# Fitting a minibinder to a sigma factor domain

A protein surface that mixes charged side chains with oily and aromatic ones poses an awkward problem: a binder has to cover the nonpolar patches without stranding the charges between them. Here that surface belonged to an RNA polymerase sigma factor 70 region 4 type 2 domain-containing protein, and its partner was a 66-residue minibinder.

Target sequence: MPLDKKRLKRYRGNKSRLKRIDQKITELCSREVEVVSGKVVGSSEDFPYIEVRTSVQMYDPEENDNLNKQIRRKEAERLALWKEVHEVEEYIENIPDPEIKEIFELSFVEGKKQQEIAEQLHIDRSYVSKKINSYLKDSHFSQK

Starting binder: SKEIIILIIIIIISIILIKLSKKWLKENAGSGDVEGLNKAHRIINMSNHIKTKAIEELYVAIKREQ

Predicted complex (target, then binder):
Amino acid sequence: MPLDKKRLKRYRGNKSRLKRIDQKITELCSREVEVVSGKVVGSSEDFPYIEVRTSVQMYDPEENDNLNKQIRRKEAERLALWKEVHEVEEYIENIPDPEIKEIFELSFVEGKKQQEIAEQLHIDRSYVSKKINSYLKDSHFSQK
Amino acid sequence: SKEIIILIIIIIISIILIKLSKKWLKENAGSGDVEGLNKAHRIINMSNHIKTKAIEELYVAIKREQ
């Protein structure tokens, strides 16, 4: 199941989105369900048997169900995104060559441009581009 | 490792909080204690979220030690 360059490029955006989904779930989990007033109609057990009306504050079950559904949907969305993010992180962590691993981390985790990577590592810019493309190509052949 | 132990403890506490809060809800479902019902649901939902994140972090921590 090889990673392609597009999934690597999406990593930073997906990581930020994962953080925002976490924040949304925390907000939903902290949200209180509104109280509604309901009327309860009863009758006296004693004569005269008359209708008695009482107003009570009731927990709204429909609003609670809607909130729980939103939380469950967001948790499913979060899990799918976490899996995609984790696969990229695991791929980069498992790169055996420390030079290539550092190039991938600077490019895809930190979001640095190839020129910036070349300057930081004191190497040629074309070397950065060549190593990224070469490793991705070799990785596809090796992982059959 | 200390990280793995801490994560396991967080998961256990979350499970206990969920179980206690669900028991409270069953015992108090018709009580009219709206503040208590809201609090129990918040505890359940937040504890589930914390548990999910702790399980994910535990998986990553265990894989890194292998």
């Amino acid at each position: 199941m090889p990673l392609d360059k597009k999934r690597l490029k999406r990593y930073r955006g997906n990581k930020s989105r994962l953080k925002r989904i976490d924040q949304k779930i925390t907000e939903l989990c902290s949200r209180e369900v509104e109280v509604v007033s309901g009327k309860v109609v009863g009758s006296s057990e004693d004569f005269p048997y008359i209708e008695v009306r009482t107003s009570v504050q009731m927990y709204d079950p429909e609003e609670n169900d809607n909130l729980n559904k939103q939380i469950r949907r967001k948790e499913a969305e979060r899990l799918a995104l976490w899996k995609e993010v984790h696969e990229v992180e695991e791929y980069i962590e498992n790169i055996p060559d420390p030079e290539i691993k550092e190039i991938f981390e600077l490019s895809f985790v930190e979001g640095k441009k190839q020129q910036e990577i070349a300057e930081q590592l004191h190497i040629d810019r074309s070397y950065v581009s060549k190593k990224i493309n070469s490793y991705l190509k070799d990785s596809h052949f090796s992982q059959k | 490792s200390k990280e793995i132990i801490i994560l396991i403890i967080i998961i256990i506490i979350s499970i206990i909080l969920i179980k206690l809060s669900k028991k409270w809800l069953k015992e108090n479902a018709g009580s009219g204690d709206v503040e208590g019902l809201n609090k129990a649901h918040r505890i359940i939902n937040m504890s589930n979220h914390i548990k999910t994140k702790a399980i994910e972090e535990l998986y990553v921590a265990i894989k890194r030690e292998q």

All structures and binding effects here were computed rather than measured, and they may be mistaken.

The starting binder met the target with its second helix, reaching from target Val35 and Tyr59 at one end to target Trp82, His86 and Glu90 at the other.

## Step 1: K53Y

The K53Y variant's predicted affinity was far lower than the starting design's. Binder Lys53 had rested against target Arg78, and with tyrosine there, no reliable binding arrangement emerged. A rigid ring may have fitted poorly where a flexible chain had lain.

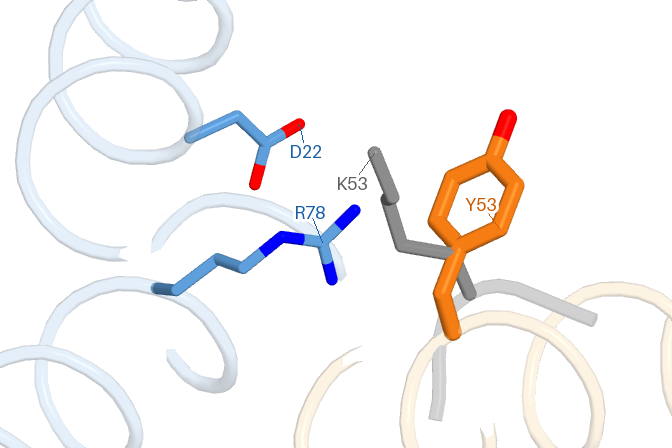
K53Y beside target Asp22 and Arg78, with the old side chain gray, the new one orange and target residues blue. The close-ups each come from a single predicted structure, whose polar contacts are dashed; a bond that most other predictions lack is treated as absent in the text.

## Step 2: E56K

Introduced into the starting binder, E56K severely impaired predicted binding. Binder Glu56 had formed a salt bridge with target Arg78 and leaned on target Trp82. The variant could not be placed with confidence, plausibly because lysine brought a positive charge up to that arginine.

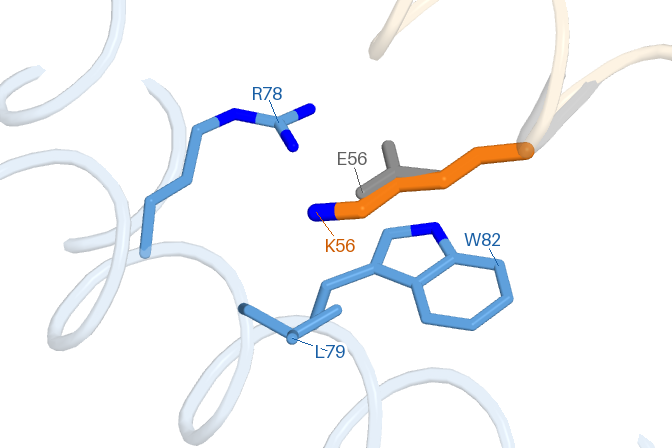
E56K laid onto the earlier pose, with target Arg78, Leu79 and Trp82.

## Step 3: M46R

Carrying M46R, the binder formed a much weaker modelled interaction than the starting design. Binder Met46 had lain against target Thr26 and Cys29, a small, uncharged patch that may have offered little to arginine's charge. The variant's position on the target was uncertain.

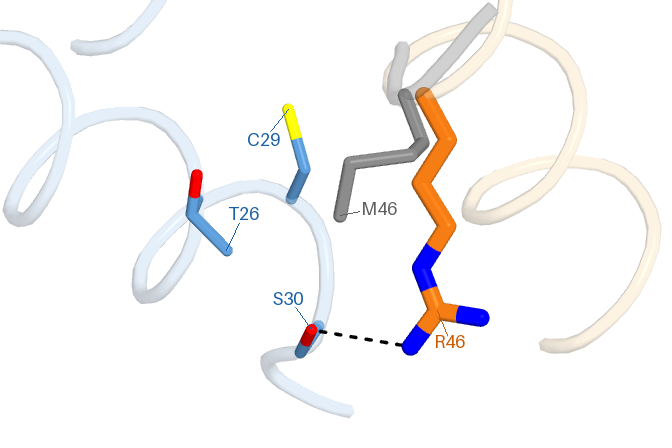
M46R near target Thr26, Cys29 and Ser30.

## Step 4: M46V

Computed affinity was also far below the starting design's with M46V, and again no dependable pose appeared. Valine kept the position nonpolar, but its short, branched side chain may not have reached target Thr26 and Cys29. It also suits helices less well than methionine.

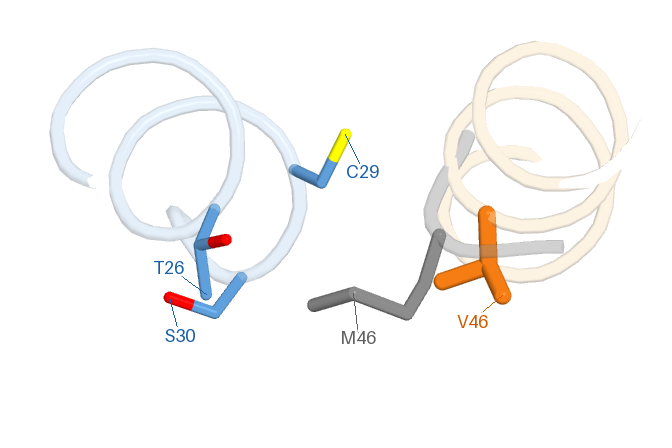
M46V near target Thr26, Cys29 and Ser30.

## Step 5: L37M and R42H

Together, L37M and R42H had little effect on predicted binding and were not kept. Binder Met37 touched target Tyr59, as leucine had. Binder His42 gave up arginine's salt bridge to target Glu32, but stayed against target Ser30 and hydrogen-bonded to the backbone of target Cys29. That bond, and a new salt bridge from binder Lys53 to target Asp22, may have offset the loss.

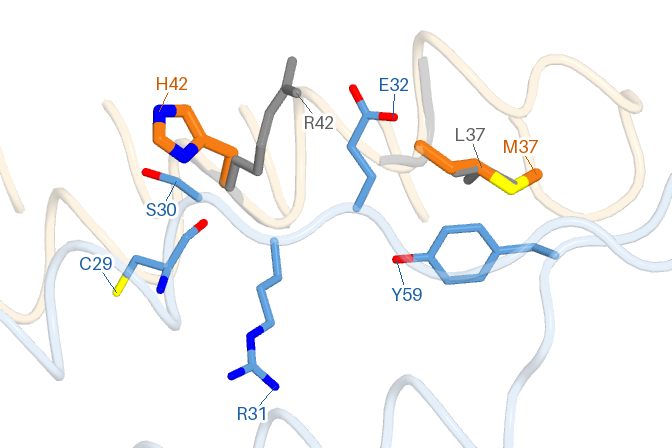
R42H and L37M with target Cys29, Ser30, Glu32 and Tyr59.

## Step 6: N38S

With N38S, the predicted interaction was far weaker than the starting design's. Binder Asn38 had sat against target Glu32 and hydrogen-bonded to the backbone of target Val33. Serine may have been too short to make that bond, though no trustworthy pose was available to show it.

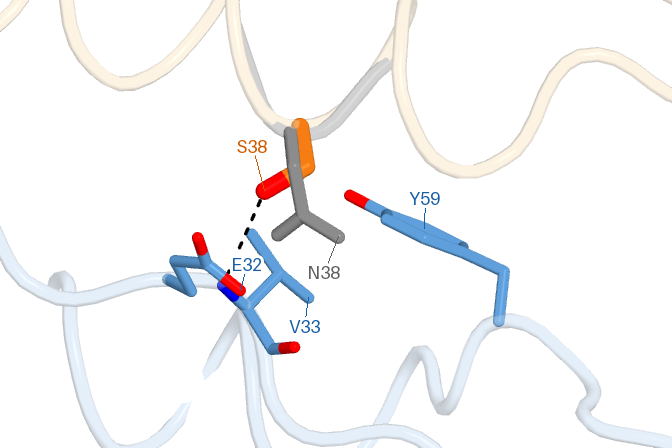
N38S beside target Glu32, Val33 and Tyr59.

## Step 7: N38Q and E56D

The variant with N38Q and E56D had much lower computed affinity than the starting design, and no well-defined placement. Both substitutions kept the chemistry but changed the reach, lengthening the amide near target Val33 and shortening the acid near target Arg78. Either or both could have been responsible.

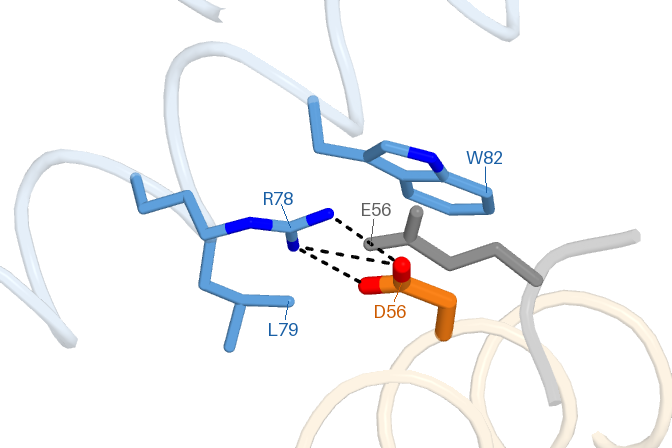
E56D with target Arg78, Leu79 and Trp82.

## Step 8: K63E

K63E left predicted binding about the same, so the starting design stayed. Binder Lys63 had formed a salt bridge with target Glu90. Glutamate instead sat near that like charge and hydrogen-bonded to target His86, while binder Val34 lost contact with target Val35. The salt bridge seemed dispensable, or the new bond made up for it.

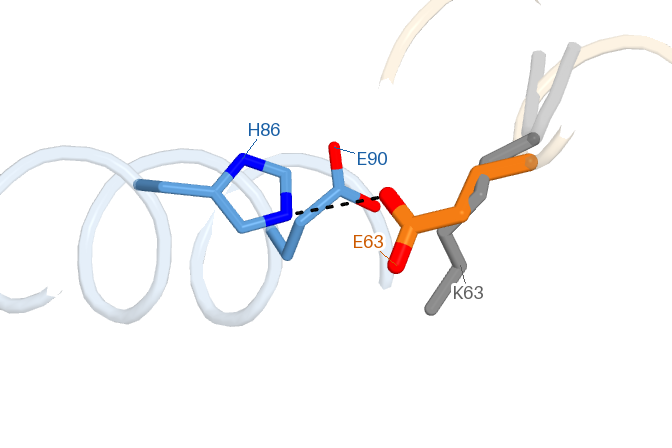
K63E beside target His86 and Glu90.

## Step 9: L37I

Carrying L37I, the binder formed a stronger predicted interaction and became the best design so far. Isoleucine rested on target Tyr59 just as leucine had, but binder Val34 now met that ring too. Farther along, target Asp22 gained a hydrogen bond from binder His49 and a salt bridge from binder Lys53. Moving the side chain's branch point may have subtly reseated the helix.

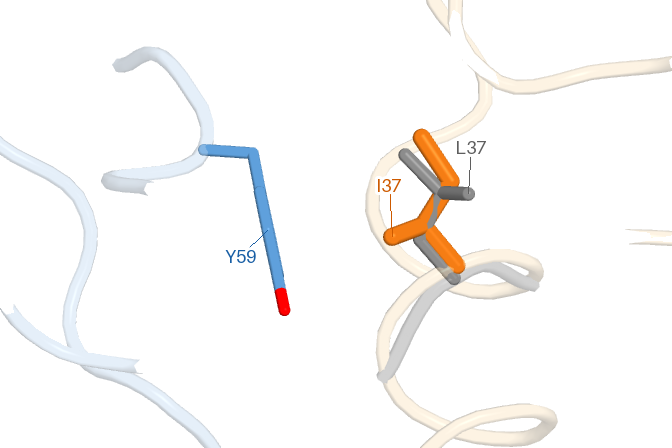
L37I against target Tyr59.

## Step 10: V34A and E56D

Predicted affinity was lower with V34A and E56D than for the L37I design. Binder Ala34 touched target Val35 rather than Tyr59, and binder His41 lost its hydrogen bond to that tyrosine. Binder Asp56 preserved the salt bridge to target Arg78 and the contact with target Trp82. This hinted at a cost around the tyrosine, though neither substitution was tried alone.

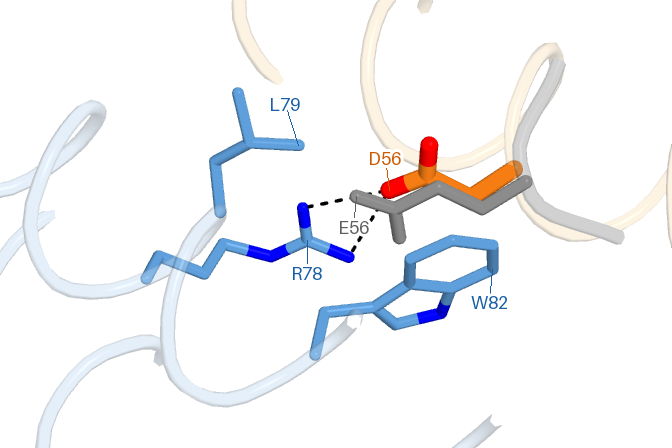
E56D near target Arg78, Leu79 and Trp82.

## Step 11: H49F

Added to the L37I design, H49F improved predicted binding and was carried forward. Binder His49 had touched target Ile25 and hydrogen-bonded to target Asp22 and Glu75. Phenylalanine gave up those bonds and lay against target Asp22, Ile25 and Arg78.

Binder Val34 also eased off target Tyr59, and binder Lys53 lost its bridge to target Asp22. A nonpolar ring covering the isoleucine and the carbon stems of its charged neighbours was apparently worth more than polar bonds that had to compete with water.

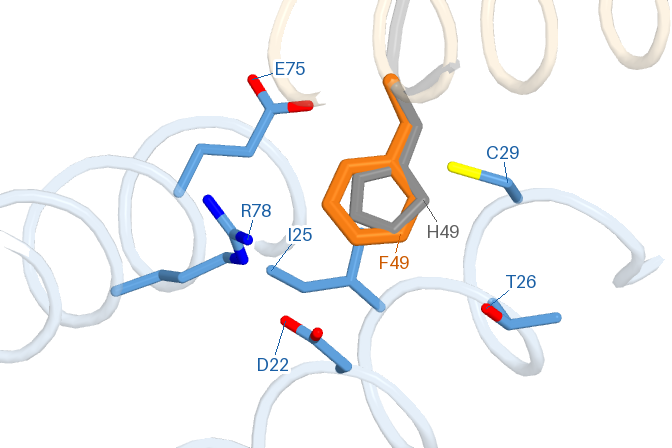
H49F among target Asp22, Ile25, Glu75 and Arg78.

## Step 12: V34Y and Y59N

With V34Y and Y59N, the modelled interaction was far weaker than that of the best design so far. Binder Val34 had only grazed target Val35, Met58 and Tyr59, while the binder's own Tyr59 had leaned on target His86. The variant had no convincing pose, which could reflect crowding at one end, a missing ring at the other, or both.

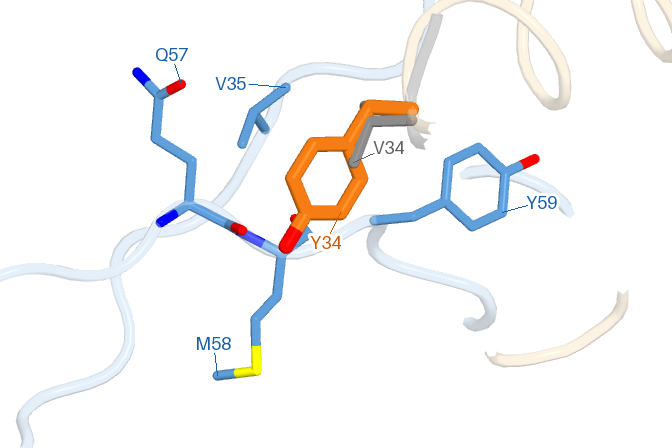
V34Y laid onto the earlier pose, with target Val35, Met58 and Tyr59.

## Step 13: H41N and R64K

Computed affinity with H41N and R64K was about level with the best design so far, and the pair was set aside. Binder Asn41 kept histidine's hydrogen bond to target Tyr59 but not its packing against target Tyr59 and Asn64. Binder Lys64 did not sustain arginine's salt bridge to target Glu93, suggesting that the lost contacts mattered little.

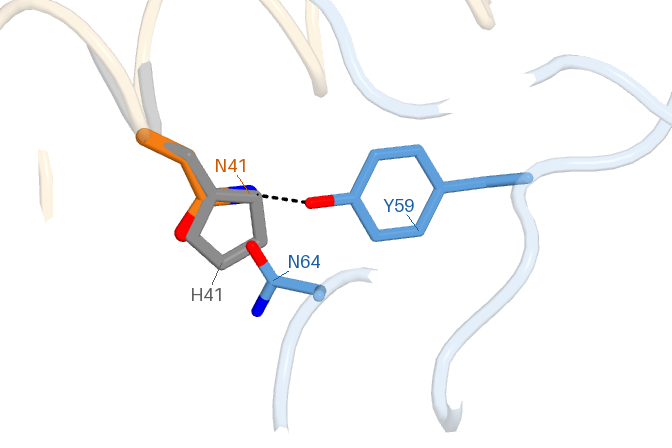
H41N beside target Tyr59 and Asn64.

## Step 14: H41L

In the best design so far, H41L impaired predicted binding. The binder adopted a different pose, with its Leu41 against target Val33 and Ile50. Histidine and asparagine had both hydrogen-bonded to target Tyr59, which leucine's side chain cannot do, so a polar group here may have helped position the helix.

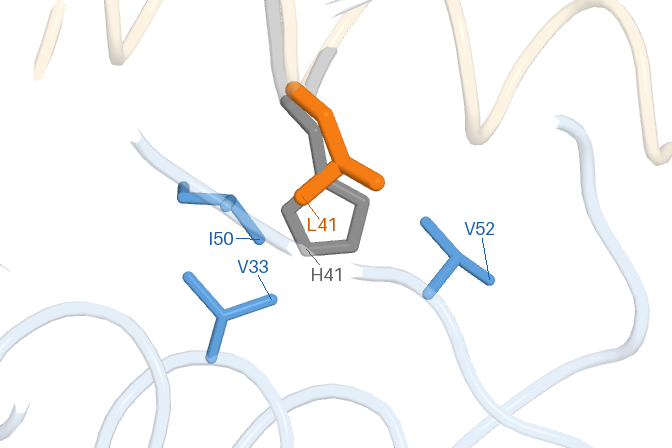
H41L with target Val33, Ile50 and Val52, the old binder laid onto the new pose.

## Step 15: M46L and F49T

Carrying M46L and F49T, the binder formed a weaker predicted interaction than the best design so far. Its pose changed, and neither new residue kept steady contact with the target. The pair probably removed packing that had steadied the helix: binder Met46 on target Thr26 and Cys29, and binder Phe49 around target Ile25.

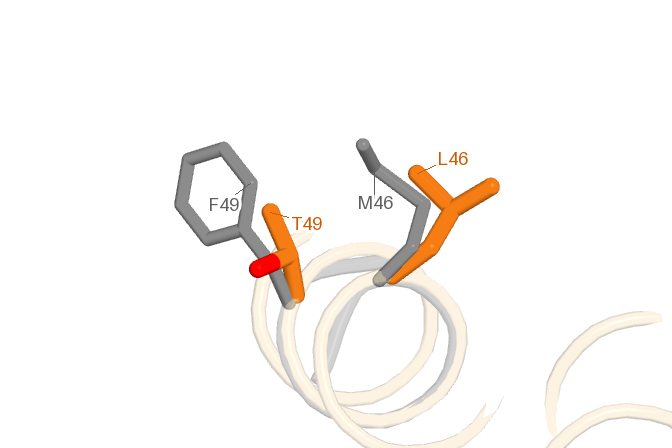
F49T and M46L, with the old binder laid onto the new pose and no target residue near enough to draw.

## Step 16: N45R and E56L

Predicted affinity rose above the best design so far with N45R and E56L, and both were kept. Binder Arg45 retained asparagine's contacts with target Cys29 and Ile71 and its hydrogen bond to target Asn68. Its longer chain also reached target Leu67 and hydrogen-bonded to target Asn64.

Binder Leu56 traded the salt bridge with target Arg78 for nonpolar contact with target Leu79, while staying on target Trp82. Binder His41 parted from target Asn64, and binder Tyr59 from target His86. The added packing plausibly outweighed these losses, but neither substitution could be credited alone.

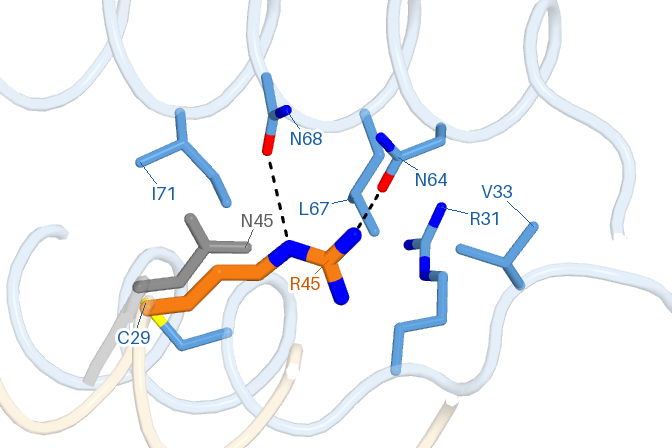
N45R among target Cys29, Asn64, Leu67, Asn68 and Ile71.

## Step 17: I37M and K63H

Introduced into this new design, I37M and K63H made no clear difference to predicted binding and were dropped. Binder residue 37 moved from target Tyr59 to Gln57 and Met58, while binder Asn38 gained a hydrogen bond to the tyrosine, perhaps compensating. Binder His63 had no lasting contact, again suggesting that lysine's bridge to target Glu90 was optional.

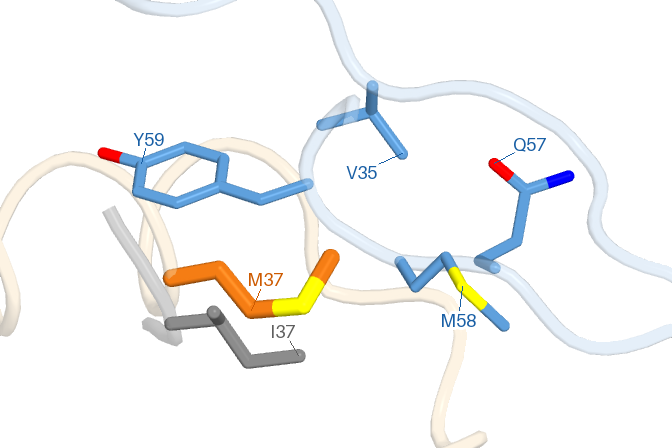
I37M near target Gln57, Met58 and Tyr59.

## Step 18: I37W and F49Q

With I37W and F49Q, the modelled interaction was far weaker than that of the best design so far. Binder Trp37 still met target Tyr59, but binder His41 no longer lay against it. Binder Gln49 touched target Ile25 and hydrogen-bonded to target Thr26, without the ring's contacts to target Asp22 and Arg78. Although binder Lys53 regained its bridge to target Asp22, excess bulk at 37, lost nonpolar cover at 49, or both may have cost more.

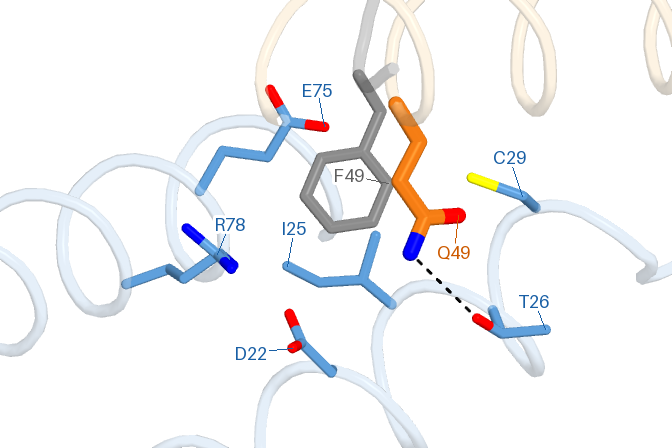
F49Q among target Asp22, Ile25, Thr26 and Arg78.

## The final design: L37I, N45R, H49F and E56L

The best design overall was predicted to bind far more strongly than the starting one, through a confidently modelled interface.

Final binder: SKEIIILIIIIIISIILIKLSKKWLKENAGSGDVEGINKAHRIIRMSNFIKTKAILELYVAIKREQ

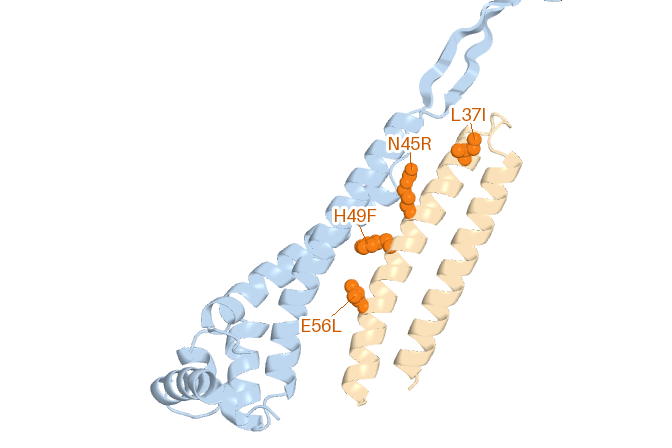
The final complex, with the target pale blue, the binder pale orange and the side chains changed by L37I, N45R, H49F and E56L as orange spheres.

## What this target wants

The predictions favored a helix with well-fitted nonpolar side chains: binder Ile37 on target Tyr59, binder Met46 on target Thr26, and binder Phe49 over target Ile25. They also favored, as a pair, binder Leu56 on target Leu79 and Trp82 and the long binder Arg45 hydrogen-bonding to target Asn64 and Asn68.

Among the other polar positions, they favored binder Asn38 reaching the backbone of target Val33, a polar side chain at binder position 41 beside target Tyr59, and flexible binder Lys53 along target Arg78. Salt bridges from binder positions 42, 63 and 64 appeared more negotiable.

The predictions argued against giving the binder lysine at 56, tyrosine at 53, arginine or valine at 46, serine at 38 or leucine at 41. Both variants that exchanged binder Phe49 for a polar residue also lost predicted affinity, although each carried a second substitution.